Designing an antibody Fv against an Aeromicrobium DUF3052 protein

The binder covers a patch of the Aeromicrobium DUF3052 domain-containing protein where strands bearing hydrophobic and charged side chains meet neighboring helices and loops. All structures and binding effects here are computational predictions that only experiments could confirm.

Target: MSTDVTNAEKLRISDGFVVWVIGTTVEETSLLDPMPEGAEMIETRDEEEPEPVDAAILFADERTQLADSFDEVLPQLGSIPVVWVAFPVHDDQIGEDAIQELVADYGWYAVESILLDDSFAALRIEQE

Starting Fv: VH: EVQLVQSGAEVKKPGASVKVSCKASGYTDTEDHIHWVRQAPGQGLEWIGGINLILGFAYYRRKFQGRVTMTADTSTSTVYMELSSLRSEDTAVYYCARIPAYEGEPYGGFAYWGQGTLVTVSS VL: DVQVTQSPSSLSASVGDRVTITCRSSQSLVFGRSSNGLSWYLHKPGKAPQLLIYDASKRASGVPDRFSGSGSGTDFTLTISSLQPEDFATYYCLQLYSSPYTFGQGTKVEIK

Co-folded model of the target and the binder:
């Protein structure tokens, strides 16, 4: 039994995945290091001719940031098999309940939660 | 090794509630999800829901929403599943189960199971 | 909801036989290029289920070589190459692709 599972592995990122990261800083994208073999992150996606992605991760440290990001990317999320919202733990600005309330307004629901490390957690969301 | 130890068998009347515990031992540093699965007599396995032991966030199969509550006590690594408004069809063996972080595999399976708790609902 | 359907519902076999059980999903279980959210379990009365195969084809720790899994997308197979006395049990597939997670109906393997 391994105790050294990476954050990318916790997010169910596999070899060769294309992962769309949204709302990140440079420091936040390092949370995904090391990535599985052949997996890559993209930060920009063409709205009109979007390339396929295997996962999307919306990073947010406050409710308004998450809402703005979600408004911007919502039309593209329905075709993506794995969608996460990553957020800092122990922060009054954002938490599991607030994320659930916000995505529910768009017809999305949190279906799984994980702890990425002592500082961050993620909720997997799905469209109903 | 990780072990999941459940509370003992219960006999309940229709309309009552039951609370089953699942204690994890053989501690790991990784995040633990505990899932609940049941099997009624003569039936297959049925997933009920799961809870993140660290964050306390629970998610349920829709047919159980409103009747099931899962909670966690992180200090004792114990999860509780409470099922209310019991009916005779809730008679089943209830299992807790866990997906380990298998050497980085994101699509694991339930590798660790509790021993099962028989809940009997009878008039 | 994703449904998975097993075939057959039951079968009779002798020790040494090759046994094949199928699981069909109502939608693809593929994540990315080659990962599948499909696992196989063995279950005997009075005991907890036992994980045999995860990620469609990967054998769990301690599971004998005679168990193998194959398939991708919607069609999956569990094969027992040479049935042993301890293998008479009920077998389940489980999809872990999309909540709610769902088991197949089960396949009972009985001694002939």
């Amino acid at each position: 039994m391994s105790t050294d599972v990476t954050n990318a592995e916790k997010l169910r990122i596999s070899d060769g995945f294309v992962v769309w990261v949204i709302g990140t800083t440079v420091e936040e994208t390092s949370l995904l290091d090391p990535m599985p073999e052949g997996a890559e992150m993209i930060e920009t996606r063409d709205e009109e001719e979007p390339e396929p992605v295997d996962a999307a991760i919306l990073f947010a440290d406050e409710r308004t940031q998450l809402a703005d990001s979600f408004d911007e990317v919502l039309p593209q999320l329905g075709s993506i098999p794995v969608v996460w919202v990553a957020f800092p733990v122990h922060d009054d600005q954002i938490g599991e309940d607030a994320i659930q309330e916000l995505v529910a307004d768009y017809g999305w629901y949190a279906v799984e939660s994980i702890l990425l490390d002592d500082s961050f957690a993620a909720l997997r969301i799905e469209q109903e | 090794e990780v072990q999941l130890v459940q509370s003992g068998a219960e006999v309940k009347k229709p309309g009552a509630s039951v609370k089953v515990s699942c204690k994890a031992s053989g501690y790991t540093d990784t995040e633990d999800h505990i899932h609940w699965v049941r099997q009624a007599p003569g039936q297959g396995l049925e997933w009920i829901g799961g809870i993140n032991l660290i964050l306390g966030f629970a998610y349920y199969r829709r047919k159980f929403q409103g009747r099931v509550t899962m909670t966690a006590d992180t200090s004792t690594s114990t999860v509780y599943m409470e099922l209310s408004s019991l009916r005779s069809e809730d008679t089943a063996v209830y299992y807790c189960a866990r997906i380990p972080a298998y050497e980085g595999e994101p699509y694991g399976g339930f590798a660790y199971w509790g021993q099962g708790t028989l809940v009997t609902v009878s008039s | 909801d994703v449904q998975v359907t097993q075939s057959p519902s039951s079968l009779s076999a002798s020790v040494g036989d090759r046994v094949t059980i199928t699981c069909r999903s109502s939608q693809s279980l593929v994540f990315g290029r080659s990962s599948n959210g499909l696992s196989w379990y063995l279950h005997k009365p009075g005991k907890a289920p036992q994980l045999l195969i995860y990620d469609a084809s990967k054998r769990a720790s301690g599971v004998p070589d005679r168990f193998s899994g194959s398939g991708s997308g919607t069609d999956f197979t569990l094969t027992i190459s040479s049935l042993q006395p301890e293998d008479f049990a009920t077998y389940y597939c489980l999809q872990l692709y999309s909540s709610p997670y769902t088991f197949g109906q089960g396949t009972k393997v009985e001694i002939k």

Binder residues carry H: for the heavy chain or L: for the light chain, while target residues have no prefix. Numbering is sequential along each chain. Every round mutates the current lead, the best design so far, which stays in place unless a variant improves on it.

Problem: What do H:N52→L in CDR-H2 and L:S99→L in CDR-L3 do together?

Solution: Computed binding goes down. In the current lead, H:N52 hydrogen-bonds to the S113 backbone and L:S99 rests against V111. A leucine side chain cannot form that bond, which may matter, but the variant cannot be placed reliably on the target.

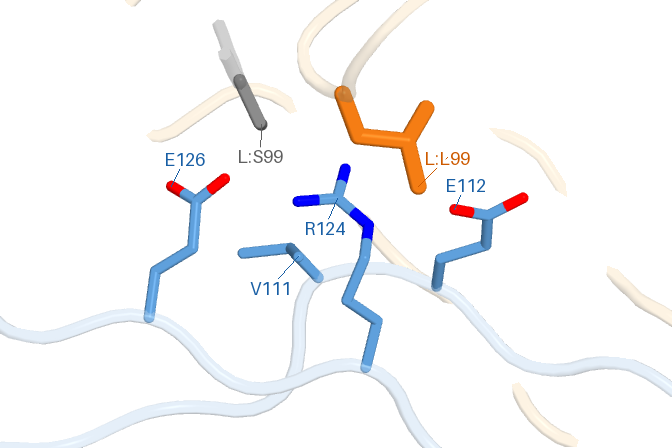
L:S99→L, with the old side chain gray, the new one orange, and target residues V111, E112, R124 and E126 blue. Dashes in these pictures mark polar contacts in a single prediction; the description keeps to bonds found in a majority of the models.

Problem: How does CDR-H2 respond to H:N52→W with H:L55→M?

Solution: The pair is predicted to weaken binding. Tryptophan replaces the small amide bonded to S113, and methionine replaces a leucine that grazes I114, L115 and A121, among others. Crowding is a possible cause, though the variant's binding geometry is uncertain.

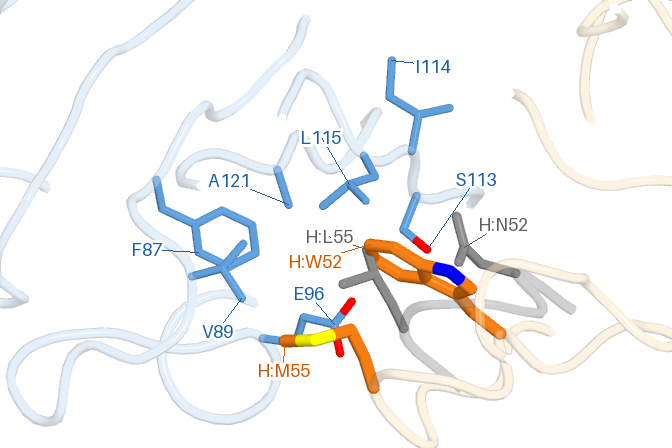
H:N52→W and H:L55→M near target residues S113, I114, L115 and A121.

Problem: What is the effect of H:F57→P in CDR-H2?

Solution: It is predicted to be deleterious. The phenylalanine lies against E96, Q100, A110, S113 and L123, spanning helix and strands. Proline lacks that reach and restricts the backbone, either of which could explain the result, but there is no dependable model of its contacts.

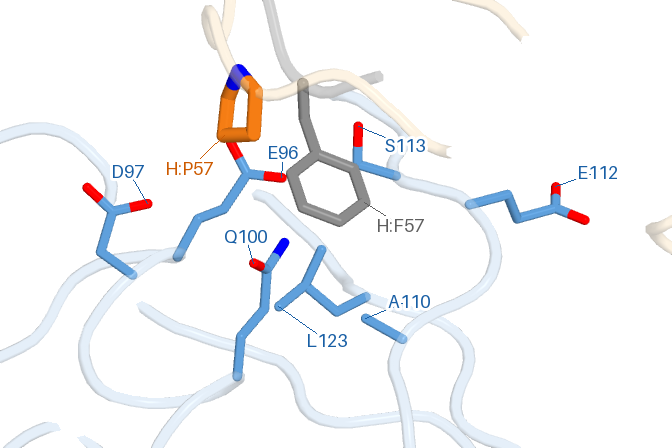
H:F57→P beside target residues E96, Q100, A110, S113 and L123.

Problem: What follows from L:G32→Q in CDR-L1 plus L:L96→E in CDR-L3?

Solution: Predicted binding falls. Beforehand, L:G32 just reaches F17 and D54, and L:L96 brushes R12. Glutamate could in principle pair with that arginine, but the new complex is too uncertain to show this or to explain the decline.

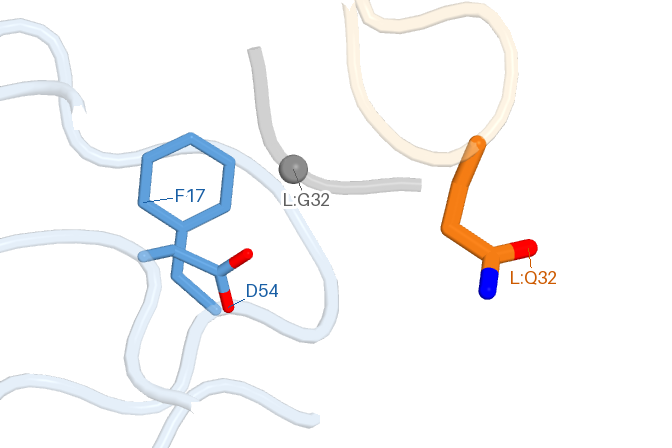
L:G32→Q laid onto the earlier design's pose, with target residues F17 and D54.

Problem: How does H:P106→I in CDR-H3 fare?

Solution: It is predicted to be roughly neutral and is not kept. Proline sits against R12, whereas isoleucine leans on E9, and L:F31 loses its contact with V82. One packing partner may largely substitute for the other.

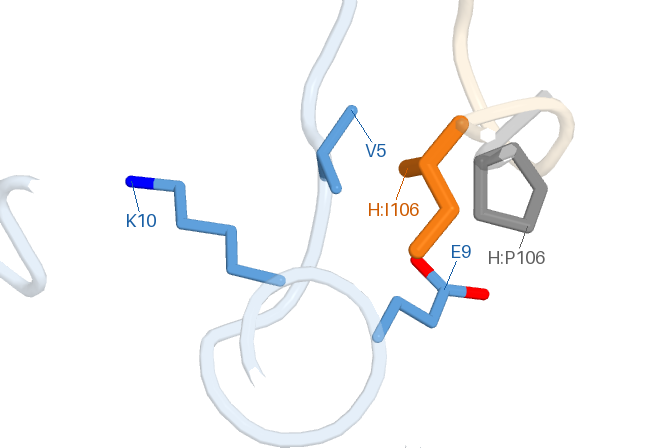
H:P106→I with target residues V5, E9 and K10, the old binder laid onto the new pose.

Problem: What happens with H:A101→Y in CDR-H3?

Solution: Computed binding goes up sharply, and this variant becomes the current lead. Both side chains contact V5, but the aromatic ring plausibly buries more of that hydrophobic residue. The gain comes even though H:N52 stops packing against S113 and H:I54 eases away from L115.

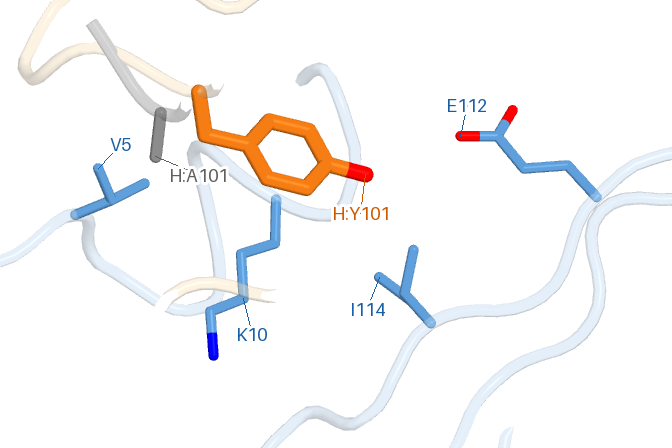
H:A101→Y among target residues V5, K10, E112 and I114.

Problem: Where does H:Y107→R, in the same loop, take the design?

Solution: It is predicted to weaken binding greatly. Tyrosine lies along R12 and hydrogen-bonds to its backbone, while arginine keeps only the packing. The binder shifts, losing the H:G104 backbone bond to E9 and the L:F31 contact with P81, although H:I54 regains L115. A positive charge beside R12 probably adds to the cost.

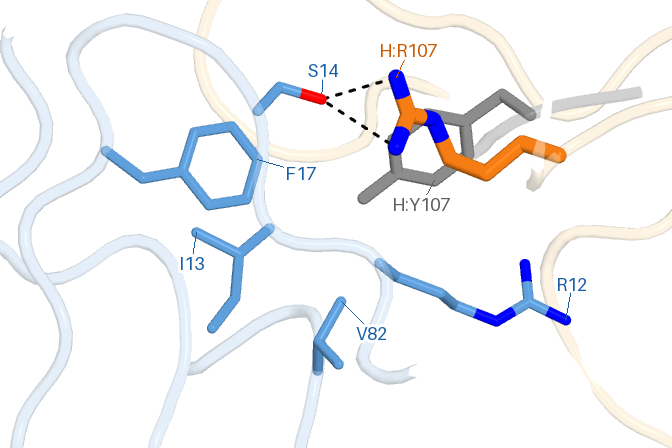
H:Y107→R with target residues R12, I13, S14, F17 and V82.

Problem: What comes of L:F31→L and L:R33→L in CDR-L1?

Solution: Computed binding drops. L:F31 presses against P81 and V82, which its replacement only skims. L:L33 keeps the arginine's contact with G16 and adds D15, but L:Y97 comes off P81. Poorer coverage of the hydrophobic P81 and V82 patch is a likely cause, though neither mutation is tested alone.

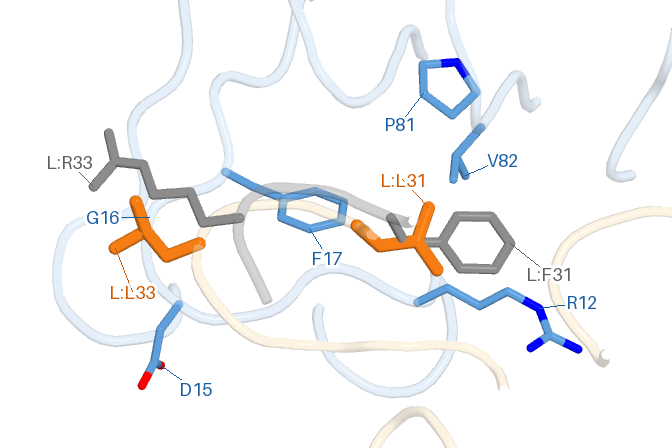
L:F31→L and L:R33→L near target residues D15, G16, P81 and V82.

Problem: How do H:E31→D in CDR-H1 and H:P106→V in CDR-H3 affect binding?

Solution: Together they are predicted to be strongly deleterious. Glutamate touches L115 and bonds to its backbone, whereas the shorter aspartate finds no lasting partner. Valine gives up proline's packing against E9 and R12 for a faint contact with S14. L:S98 gains a hydrogen bond to E126, but H:Y107 loses its bond to R12 and L:Y97 leaves P81, so the cost may be spread across several loops.

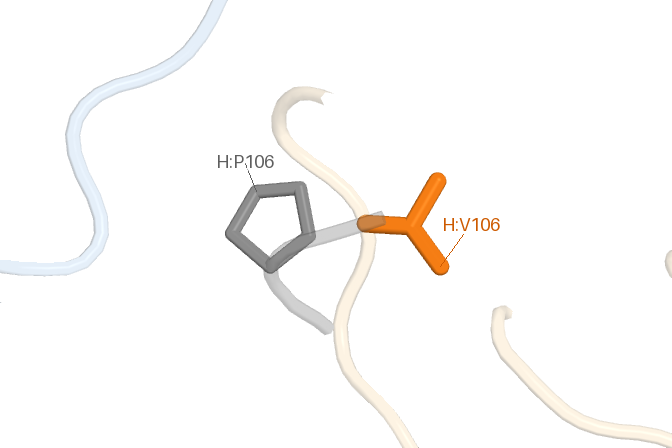
H:P106→V, the old binder laid onto the new pose, with no target residue near enough to draw.

Problem: What results from pairing H:E103→D in CDR-H3 with L:F31→L?

Solution: Computed binding goes down steeply. H:E103 lightly touches S2, D4, V5 and E9, and aspartate reaches only E9. L:L31 holds P81 but not V82. This again suggests that the patch suits phenylalanine, although such modest contact changes do not account for the size of the drop.

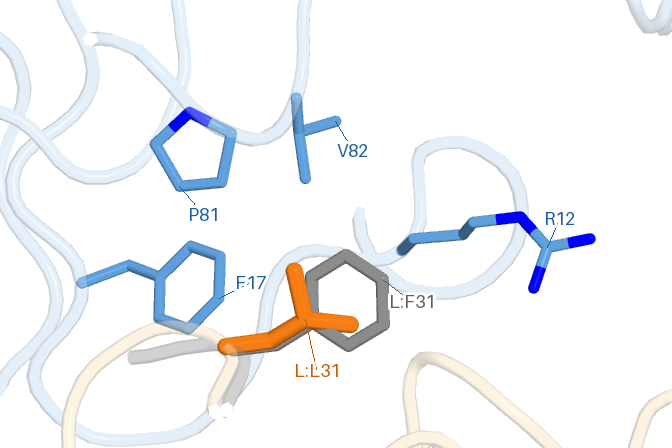
L:F31→L beside target residues R12, F17, P81 and V82.

Problem: What does L:L96→T do in CDR-L3?

Solution: The mutation is predicted to weaken binding. Either residue only brushes R12, but L:Y101 loses its hydrogen bond to R124. Leucine may therefore act indirectly, by supporting the shape of the loop.

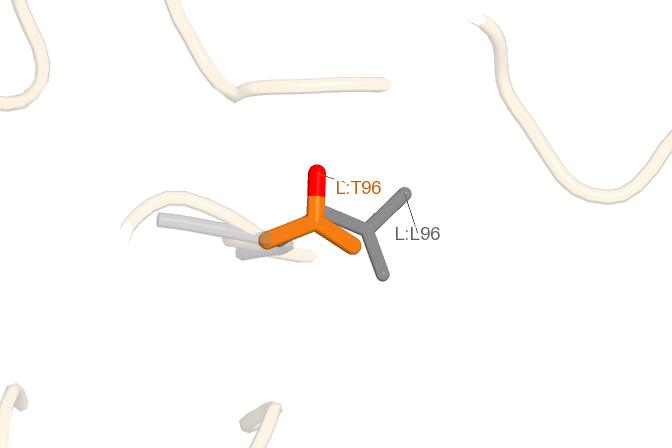
L:L96→T, with no target residue close enough to appear.

Problem: How does the design fare with H:F57→Y and, in CDR-L3, L:S98→L?

Solution: Computed binding is about unchanged, and the current lead stays. Tyrosine keeps E96, meets Q100 and hydrogen-bonds to D97, but gives up A110, S113 and L123. H:Y59 picks up A110 and S113, and L:L98 sits more firmly on E126 than serine does. The gains and losses appear to cancel.

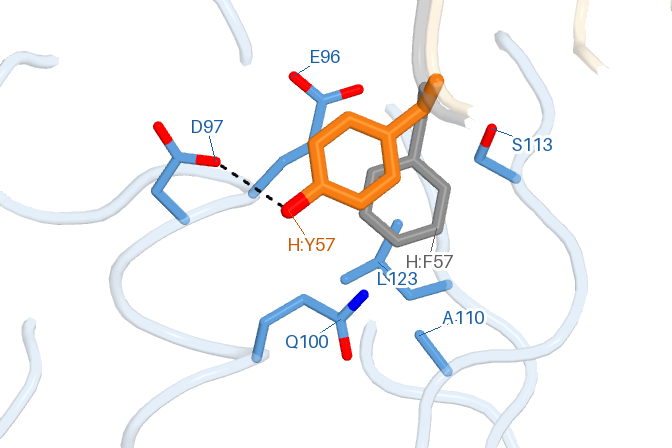
H:F57→Y among target residues E96, D97, Q100, A110, S113 and L123.

Problem: What is the outcome of H:F57→E with H:P106→A?

Solution: The combination is predicted to be deleterious. Glutamate retains only E96 of the ring's partners, and their like charges probably repel. Alanine trades packing against E9 and R12 for a backbone bond to S14, while H:Y107 loses its bond to R12. New contacts from H:Y59 to A110 and S113, and from H:Y101 to K10, apparently fail to compensate.

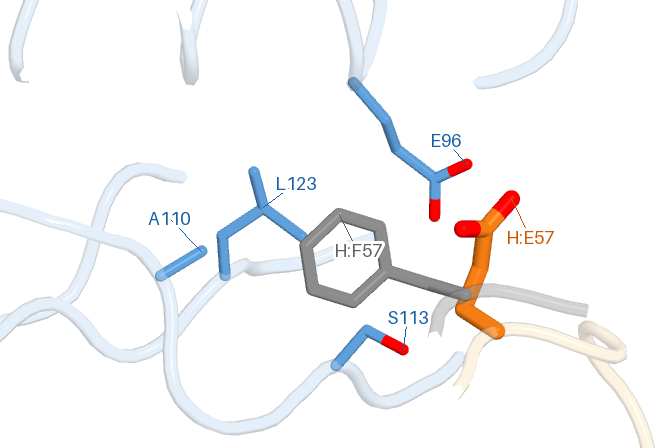
H:F57→E with target residues E96, A110, S113 and L123.

Problem: What happens when H:I54→V in CDR-H2 accompanies H:Y101→A?

Solution: Predicted binding falls a long way. Valine sits closer to L115 than isoleucine does, but alanine scarcely reaches V5. A new salt bridge from H:E31 to K10 and hydrogen bonds from H:N52 to S113 and L:S98 to E126 do not rescue the design. Given the round that isolates H:A101→Y, losing the ring is the likely cause.

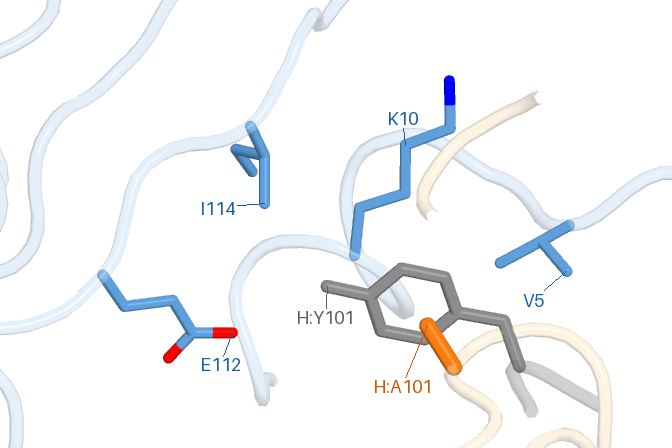
H:Y101→A near target residues V5, K10, E112 and I114.

Problem: What does the charge reversal H:E105→R do in CDR-H3?

Solution: Computed binding goes down. Glutamate has no persistent contact with the target, and arginine merely grazes S14, so the contacts leave this result unexplained.

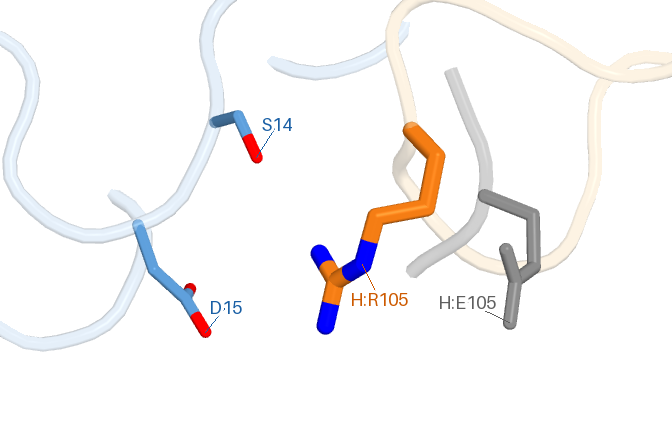
H:E105→R beside target residues S14 and D15.

Problem: What do H:H33→N in CDR-H1 and H:G108→Y in CDR-H3 do together?

Solution: They are predicted to strengthen binding greatly, and both are kept. Asparagine preserves histidine's hydrogen bond to the S113 backbone but drops its packing against E112. Neither H:G108 nor H:Y108 steadily touches the target. Elsewhere, H:L55 settles against A121, H:Y101 reaches K10, and the L:L96 backbone bonds to R12. The benefit may come from repositioned loops, and neither mutation can be credited alone.

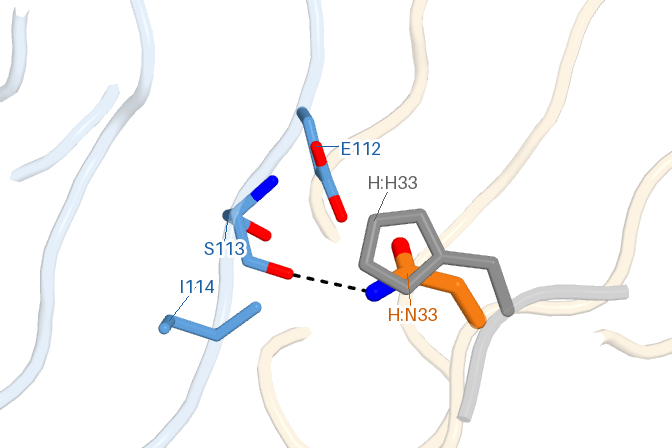
H:H33→N with target residues E112, S113 and I114.

The best design overall carries H:H33→N, H:A101→Y and H:G108→Y. Its interface is modelled with confidence, and its computed binding is far stronger than that of the starting Fv.

Final Fv: VH: EVQLVQSGAEVKKPGASVKVSCKASGYTDTEDNIHWVRQAPGQGLEWIGGINLILGFAYYRRKFQGRVTMTADTSTSTVYMELSSLRSEDTAVYYCARIPYYEGEPYYGFAYWGQGTLVTVSS VL: DVQVTQSPSSLSASVGDRVTITCRSSQSLVFGRSSNGLSWYLHKPGKAPQLLIYDASKRASGVPDRFSGSGSGTDFTLTISSLQPEDFATYYCLQLYSSPYTFGQGTKVEIK

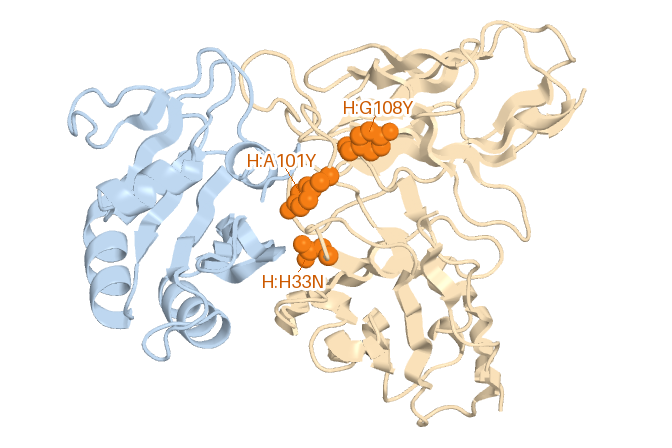
The whole final complex, with the target pale blue, the binder pale orange, and side chains that differ from the start as orange spheres.

For this target, the predictions favor aromatic side chains at several sites: H:Y101 against V5 and K10, H:Y107 along R12, L:F31 over P81 and V82, and H:F57 between E96 and the strands. H:Y101 is the best-supported gain, and tyrosine appears tolerated in place of H:F57, at least alongside L:S98→L. The favored design also offers small polar groups, H:N33 and H:N52, to the S113 backbone, while L:Y101 bonds to R12 and R124. H:N33 is supported only together with H:Y108, which, like L:L96, may help shape its loop.

The predictions argue against shrinking those aromatic residues, making L:L96 polar, or placing arginine at H:Y107 or H:E105. Paired mutations also caution against a hydrophobic replacement for H:N52 or an acid in place of H:F57. Like charges are not excluded everywhere, since the best design leaves H:E31 near E112 and H:E103 near D4.